**A minibinder against RNaseH, mutant by mutant**

The target is RNaseH.

Target sequence: MAVVTIFSDASYCDRYKVAGYAFRVSCCRGLRKGSGSVLDGVPDNNVAEMLAVVKALDSAVESGMVHKGDSIIHYCDSQVAIKRLEQGVNARSCEAEKSLHKRLKTLSERYTLCLELRHMRGHGGYRGPHRASMSDCDILARQSMNQARRAKRGQQ

Starting binder sequence: MSELARNLKNNGFWDMLLIIYHALDDELAEVLREDFGFSEEEVRRIQRAATFIMNFFFNGGEDPRRLSPEDKKRYDAYERLMKRVYRRIKRARQ

Here is the predicted structure of the unmutated complex.
């Protein structure tokens, strides 16, 4: 049973409805980084931030960085995403939000995780370890979003 | 070289601190001694320093410059130690 620290961020382009996400996972089992582009199914920035949280946990479980019974502290730059992922969704929520909330709940229950989401601004203030990690995620998320944007433009 | 040793050598200063903070005490001690040549006393000092620094941030600290003068002096001393450790790890031949 370990304590796992995760940082995630997302970047969203409203014009093309594409996103990039990035994350960093650290625990006694190592340090893992990841990023990716999303070309479809992301209607707004709030969903992009929720997606980044879920993608990070999915990857951490798949890669063996997260095991059953672990305690997770997840830092995210979106208070709205945190609220939706913690408090759940309602009839007003879009299908993407409902799916992401369900996926996070399924993972947490399947692996008996103690998950805590914390807000952390990605820029400004003292640049300590948490801000450095969020800044790295922001850079990679923007790079992945730009790649997705170029891919969409090339389809036109 | 172990994965822990590679991670310590191949990452930036703050990532090194995060790796040290999370590492199992016995595994970290072995790697620091065997792969990087730190003495047992140095290893203990490294563990104390990394714990102090990272606990500040994990317990909600935002800016060490806002610490009391006494706590800031201690934080700064630990940060200087860890900067020296970082340089030794980066310079180590493998």
């Amino acid at each position: 049973m370990a304590v796992v620290t995760i940082f995630s961020d997302a970047s969203y382009c409203d014009r093309y409805k594409v996103a990039g996400y990035a994350f960093r996972v650290s625990c006694c089992r190592g340090l893992r980084k990841g990023s990716g582009s999303v070309l479809d199914g992301v209607p707004d920035n709030n969903v992009a931030e929720m997606l980044a949280v879920v993608k990070a946990l999915d990857s951490a479980v798949e890669s063996g960085m997260v095991h059953k019974g672990d305690s997770i502290i997840h830092y995210c730059d979106s208070q709205v995403a945190i609220k939706r992922l913690e408090q759940g969704v309602n009839a007003r929520s879009c299908e993407a939000e409902k799916s992401l909330h369900k996926r996070l709940k399924t993972l947490s229950e399947r692996y008996t995780l103690c998950l805590e989401l914390r807000h952390m601004r990605g820029h400004g203030g003292y640049r300590g370890p948490h801000r450095a990690s969020m800044s790295d995620c922001d850079i990679l998320a923007r790079q992945s979003m730009n790649q997705a944007r170029r891919a969409k433009r090339g389809q036109q | 070289m172990s994965e822990l040793a590679r991670n310590l050598k191949n990452n930036g200063f703050w990532d090194m601190l995060l790796i040290i903070y999370h590492a199992l005490d016995d595994e970290l001690a072995e790697v620091l001694r065997e792969d990087f040549g730190f003495s047992e006393e140095e290893v203990r000092r490294i563990q104390r320093a990394a714990t102090f620094i990272m606990n500040f941030f994990f317990n909600g600290g935002e800016d060490p410059r806002r610490l009391s003068p006494e706590d800031k002096k201690r934080y700064d001393a630990y940060e200087r130690l860890m900067k020296r450790v970082y340089r030794r790890i980066k310079r180590a031949r493998q």

Every structure and every binding outcome described here is a computer prediction, not a laboratory measurement.

1. Swapped into the starting binder, the changes leucine 18 to phenylalanine and phenylalanine 57 to tyrosine are together predicted to boost binding to the target by a large margin. Leu18, on helix 2, rests only on the target's Ser26. Phe18 spreads over the target's Phe7, Arg24, Pro129 and His130, probably because the longer side chain reaches more of the surface. On helix 4, Tyr57 keeps Phe57's contacts with Gly128 and Pro129 but gives up Tyr126. The binder's Asp15, already paired with the target's Arg24, adds a salt bridge to Lys33. The two changes are not separated, so they share the credit, and this mutant becomes the parent sequence.

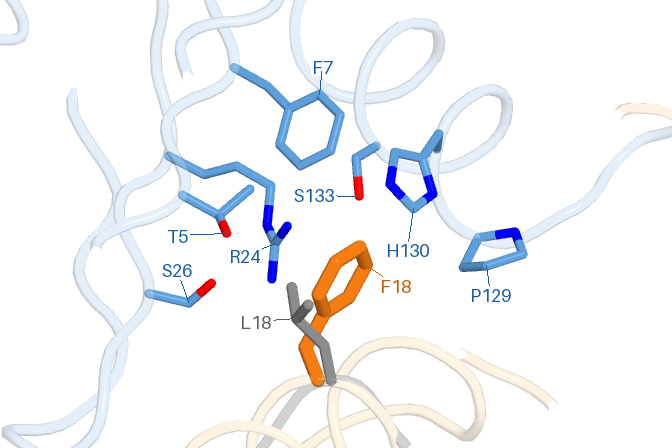
Leucine 18 to phenylalanine, with the old side chain in gray, the new one in orange and the target's Thr5, Phe7, Arg24, Ser26, Pro129, His130 and Ser133 in blue. Dashes in these pictures mark polar contacts in a single prediction; the text goes by what most predictions agree on, which may be fewer bonds.

2. Predicted binding verdict, tryptophan 14 to glutamate, glutamate 62 to alanine and glutamate 79 to aspartate in the binder: much worse. In the parent sequence, Trp14 on helix 2 lies against the target's Gly128 and Pro129, while Glu62 and Glu79 make only slight contact near Tyr126. The model cannot place this mutant reliably, so its new contacts are unknown. A likely factor is the loss of a broad aromatic surface beside Pro129, for which a charged glutamate is a poor substitute, though three changes arrive together. The parent sequence stands.

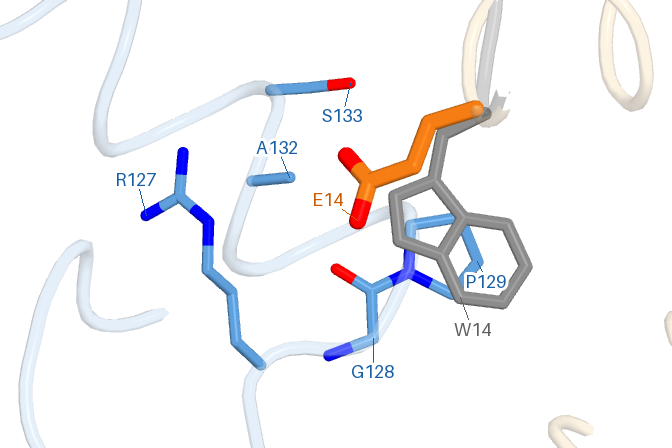
Tryptophan 14 to glutamate, laid onto the parent's pose, with the target's Arg127, Gly128, Pro129, Ala132 and Ser133.

3. Annotation for glutamate 3 to aspartate, phenylalanine 18 to tyrosine and glutamate 62 to aspartate: predicted affinity-neutral. Tyr18 still packs against the target's Phe7, Pro129 and His130, and it gains hydrogen bonds to His130 and to the backbone of Pro129 and His130. It loses Phe18's contact with Arg24. Perhaps the new polar contacts only offset what is lost. Positions 3 and 62 sit at the margin, where the aspartates do little that the glutamates did not. The parent sequence is kept.

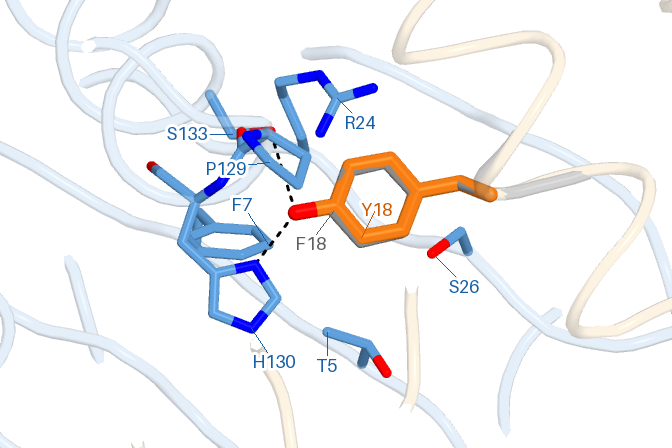
Phenylalanine 18 to tyrosine, with the target's Thr5, Phe7, Arg24, Ser26, Pro129, His130 and Ser133.

4. Swapped into the parent sequence, the changes glutamate 30 to arginine and phenylalanine 58 to histidine are predicted to impair binding to the target severely. Phe58, on helix 4, packs on the target's Thr5 and His130, and its backbone hydrogen-bonds to Arg118. His58 keeps all of that and adds hydrogen bonds to Tyr75 and His130. Residue 30, on helix 3, has no lasting contact with the target before or after. The modelled contacts therefore do not explain the drop, and neither change can be singled out. The parent sequence is unchanged.

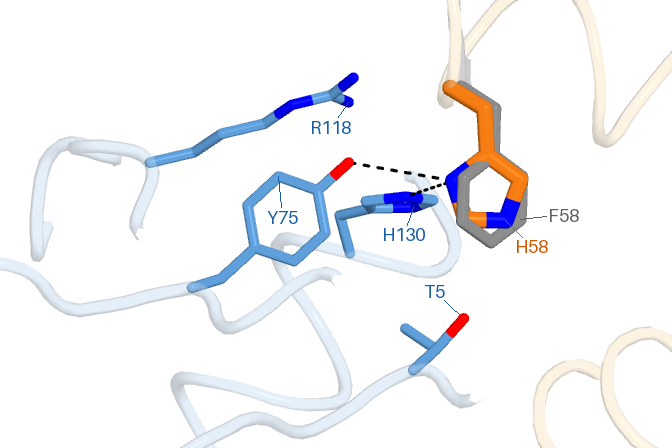
Phenylalanine 58 to histidine, with the target's Thr5, Tyr75, Arg118 and His130.

5. Predicted binding verdict, glutamate 62 to glutamine and tyrosine 75 to lysine in the binder: much worse. Gln62, in a loop, trades slight contact with the target's Tyr126 and Arg131 for packing on Met120. Lys75, on helix 5, loses Tyr75's light touch on Tyr126, and the binder's Asp63 also comes away from that residue. Weaker cover of Tyr126 may contribute, but these are small losses for so large a drop. The parent sequence carries on.

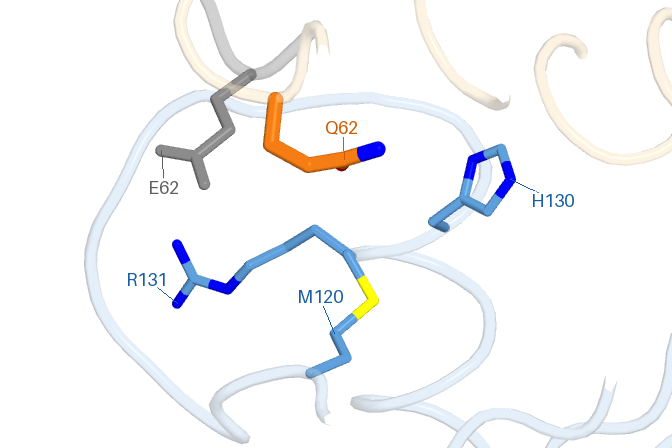
Glutamate 62 to glutamine, with the target's Met120, His130 and Arg131.

6. Annotation for aspartate 15 to tryptophan, histidine 22 to tryptophan and glutamate 62 to tyrosine: predicted to be strongly affinity-reducing. In the parent sequence, Asp15 forms salt bridges with the target's Arg24 and Lys33, while His22 hydrogen-bonds to Thr5 and packs on Ser26 and Cys27. The model gives no trustworthy position for the replacements. Tryptophan has no charge to pair with Arg24 and Lys33, which is a plausible reason for part of the loss. The three changes are not tested apart, and the parent sequence remains.

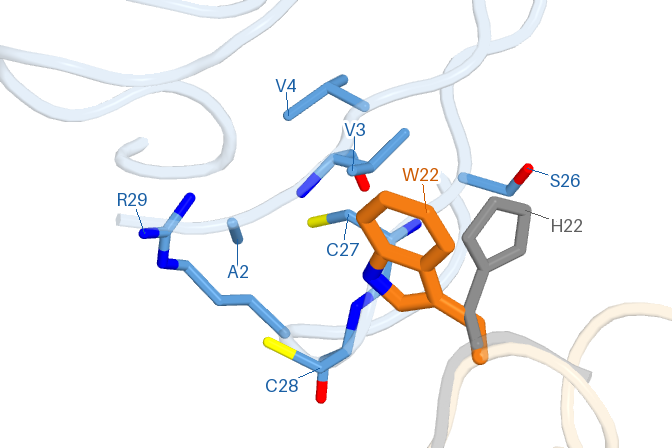
Histidine 22 to tryptophan, laid onto the parent's pose, with the target's Ala2, Val3, Val4, Ser26, Cys27, Cys28 and Arg29.

7. Swapped into the parent sequence, the changes glutamate 3 to glutamine, aspartate 15 to glutamine and arginine 65 to lysine are predicted to impair binding to the target, again by a wide margin. Glutamine at 15 is polar but uncharged, so it cannot replace the salt bridges to the target's Arg24 and Lys33, which probably hurts. Glu3 and Arg65 make only slight contacts in the parent sequence, with Arg29 and Tyr126 respectively. The mutant's own interface is not modelled with confidence, and the blame stays shared. The parent sequence holds.

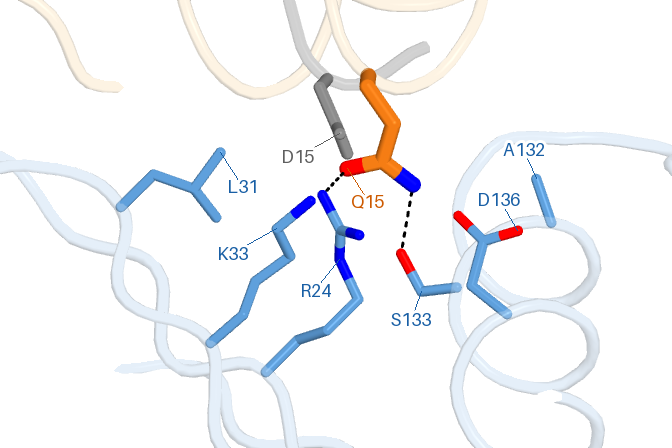
Aspartate 15 to glutamine, with the target's Arg24, Leu31, Lys33, Ala132, Ser133 and Asp136.

8. Predicted binding verdict, asparagine 11 to glutamate and arginine 65 to tyrosine in the binder: worse. Yet Glu11 gains a salt bridge with the target's Lys33 and packs on Leu31, where Asn11 hardly reached either. The binder's Tyr57 also picks up Tyr126 and His130. On the other side of the ledger, Tyr65 loses Arg65's slight contact with Tyr126. The contacts do not account for the result: an added salt bridge does not guarantee a better prediction. The parent sequence stays in place.

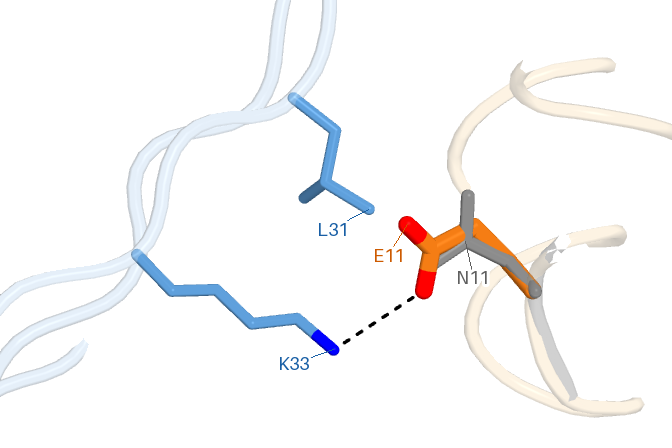
Asparagine 11 to glutamate, with the target's Leu31 and Lys33.

9. Annotation for phenylalanine 18 to methionine, tyrosine 57 to phenylalanine and glutamate 79 to serine: predicted affinity-neutral. Met18 retains only the target's Phe7 from Phe18's set of contacts, and Asp15 loses its salt bridge with Lys33. Phe57, meanwhile, holds Gly128 and Pro129 and adds Tyr126. That gain may balance the losses, since methionine and phenylalanine both keep their sites hydrophobic. The parent sequence is retained.

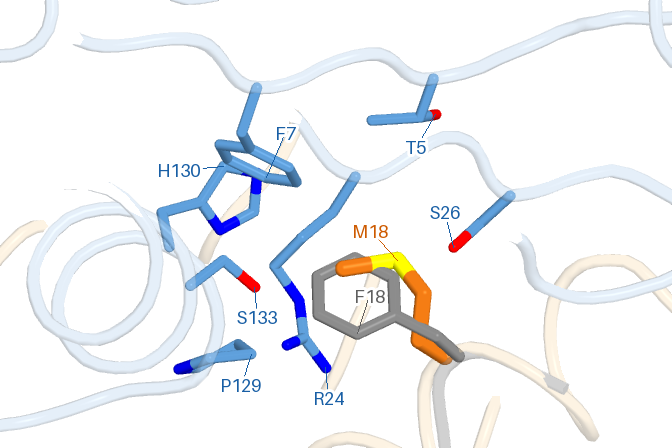
Phenylalanine 18 to methionine, with the target's Thr5, Phe7, Arg24, Ser26, Pro129, His130 and Ser133.

10. Swapped into the parent sequence, the changes aspartate 63 to glutamine, arginine 65 to lysine and glutamate 79 to histidine are predicted to impair binding to the target heavily. All three positions lie near the target's Tyr126: Asp63 packs on it, while Arg65 and Glu79 graze it. The mutant has no reliable modelled interface, so the replacements cannot be followed. Losing the negative charge at 63 may matter, as the target has Arg127 close by, but nothing here isolates it. The parent sequence goes on unaltered.

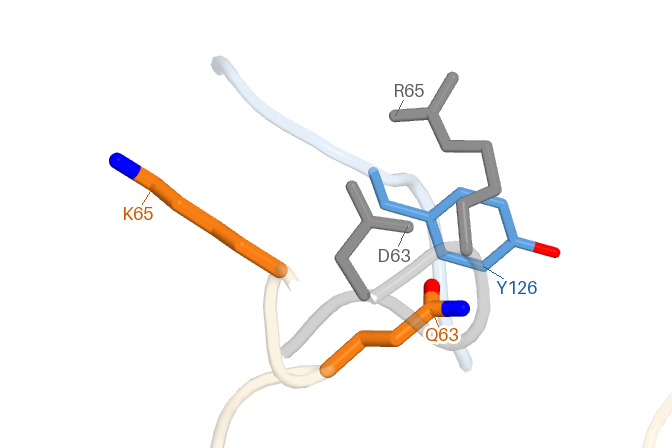
Aspartate 63 to glutamine and arginine 65 to lysine, laid onto the parent's pose, with the target's Tyr126.

11. Predicted binding verdict, methionine 54 to isoleucine, phenylalanine 58 to histidine and arginine 93 to proline in the binder: improved. Ile54 keeps Met54's packing on the target's Pro129. His58 packs on Ile73, Tyr75 and His130, hydrogen-bonds to Tyr75 and His130, and keeps its backbone bond to Arg118. The binder's His22 now also reaches Val3 and Val4. Histidine's ability to hydrogen-bond beside Tyr75 and His130 may help, but the same change accompanied a steep loss alongside arginine 30, so its own effect is unsettled. Residue 93 has no lasting contact. This mutant becomes the parent sequence.

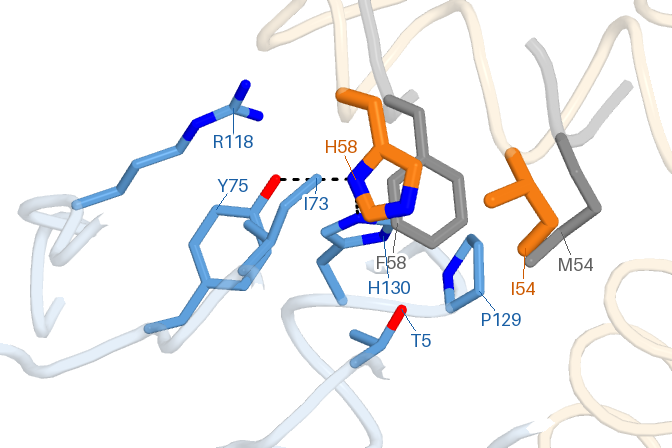
Phenylalanine 58 to histidine and methionine 54 to isoleucine, with the target's Thr5, Ile73, Tyr75, Arg118, Pro129 and His130.

12. Annotation for tryptophan 14 to arginine, isoleucine 19 to valine and proline 64 to methionine: predicted to be strongly affinity-reducing. Arg14 still packs on the target's Pro129 and Ala132 but loses Gly128. Val19, one carbon shorter than isoleucine, no longer holds Leu31, and Met64 loses Tyr126. Phe18 also leaves Arg24, and His22 drops a hydrogen bond to Ser26. The likeliest reading is a general loss of hydrophobic cover, with no single change to blame. The parent sequence stays as it is.

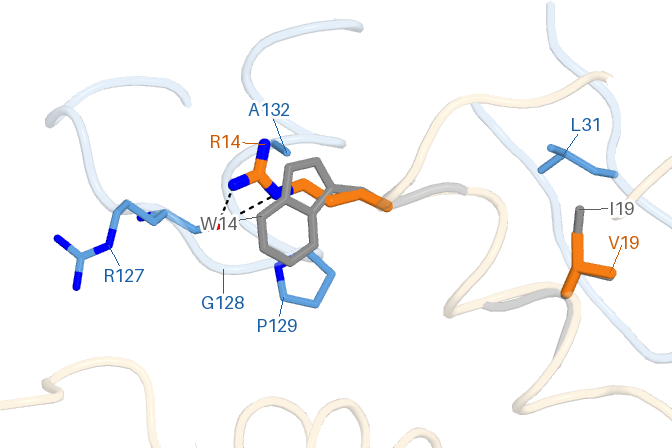
Tryptophan 14 to arginine and isoleucine 19 to valine, with the target's Leu31, Arg127, Gly128, Pro129 and Ala132.

13. Swapped into the parent sequence, the changes isoleucine 19 to leucine, isoleucine 54 to serine and glutamate 62 to aspartate are predicted to impair binding to the target greatly. Beforehand, Ile19 packs on the target's Leu31, Ile54 on Pro129, and Glu62 forms a salt bridge with Arg121. The mutant cannot be modelled with confidence. Serine is small and polar, so it probably covers Pro129 poorly, but the other two changes may contribute. The parent sequence is not replaced.

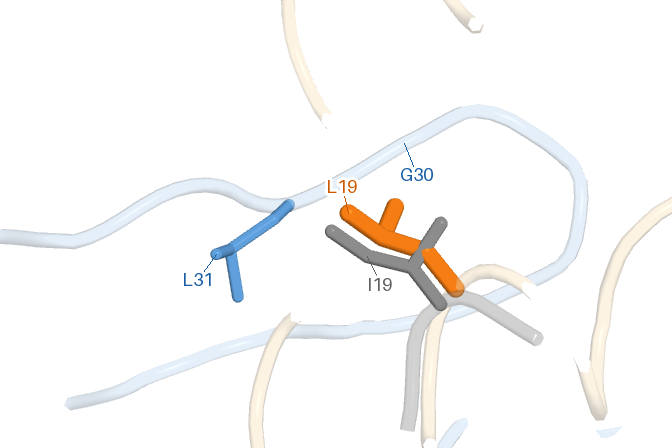
Isoleucine 19 to leucine, with the target's Gly30 and Leu31.

14. Predicted binding verdict, asparagine 7 to leucine, aspartate 25 to proline and arginine 66 to lysine in the binder: improved. On helix 1, Asn7 only brushes the target's Gly30 and Leu31, whereas Leu7 packs firmly on Gly30. Leu17 also gains Pro129, while His22 loses one hydrogen bond to Ser26. A hydrophobic side chain plausibly suits this spot better than a polar one. Residues 25 and 66 have no lasting contact with the target, so any help from them would be indirect. This mutant becomes the parent sequence.

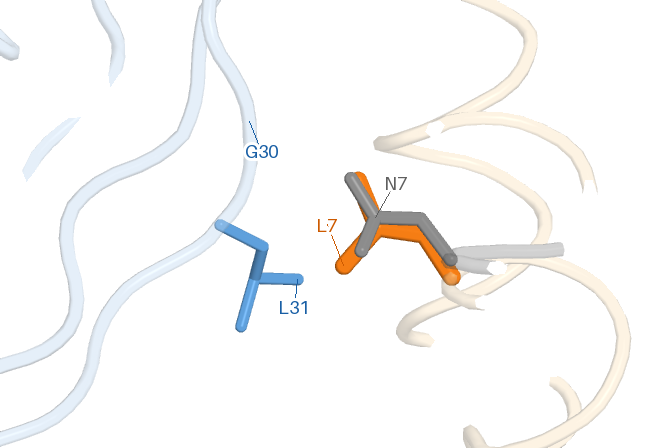
Asparagine 7 to leucine, with the target's Gly30 and Leu31.

15. Annotation for phenylalanine 18 to methionine, proline 64 to tryptophan and arginine 65 to phenylalanine: predicted affinity-reducing. Met18 keeps the target's Thr5 and Phe7 but loses Arg24, Pro129 and His130. Trp64 and Phe65 both lose Tyr126, and so does the neighboring Asp63. Leu17 and Ile53 come away from Pro129, while Glu79 gains a salt bridge with Arg127. The lost cover over Pro129 and Tyr126 probably outweighs that one gain. The parent sequence is kept.

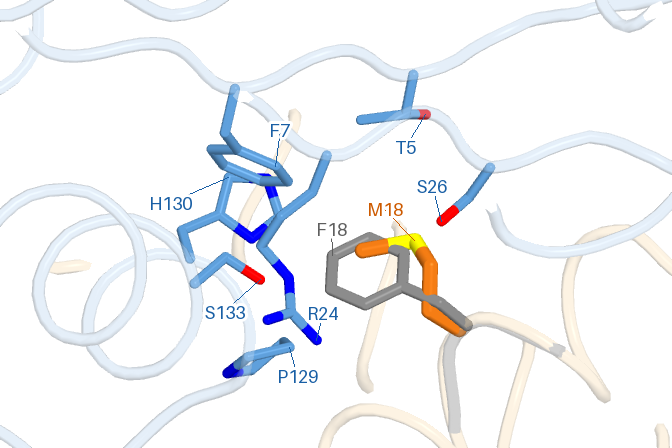
Phenylalanine 18 to methionine, with the target's Thr5, Phe7, Arg24, Ser26, Pro129, His130 and Ser133.

The best design overall is mutant 14, predicted to bind far better than the starting sequence.

Final binder sequence: MSELARLLKNNGFWDMLFIIYHALPDELAEVLREDFGFSEEEVRRIQRAATFIINFYHNGGEDPRKLSPEDKKRYDAYERLMKRVYRRIKRAPQ

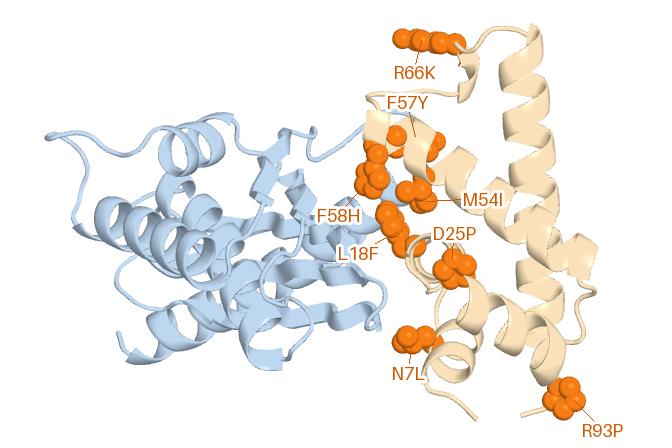
The whole final complex, with the target in pale blue, the binder in pale orange and the side chains that differ from the start as orange spheres.

What does this target want from a binder? The predictions favor a hydrophobic helix 2 with one well-placed acid. Position 14 calls for tryptophan against Gly128, Pro129 and Ala132, and both charged replacements appear in mutants that fall sharply. Position 15 calls for aspartate, facing Arg24 and Lys33; neither tryptophan nor glutamine serves in the combinations tried. Position 18 favors a long, largely hydrophobic side chain: phenylalanine is the choice carried forward, with tyrosine and methionine tolerated in some company. Isoleucine 19 and histidine 22 are best left alone, since every mutant that alters them does much worse, though never through that change alone.

On helix 4, position 54 suits a hydrophobic residue over Pro129, and position 57 accepts either phenylalanine or tyrosine. Histidine 58 belongs to the best design but depends on its companions. Leucine 7 adds useful cover at Gly30. In the loop, Asp63, Pro64 and Arg65 together cover Tyr126, and each mutant that changes any of them is predicted to do worse. The things to avoid are polar or charged residues over Pro129, loss of the charge at 15, and the assumption that an extra salt bridge, such as the one from glutamate 11, must help.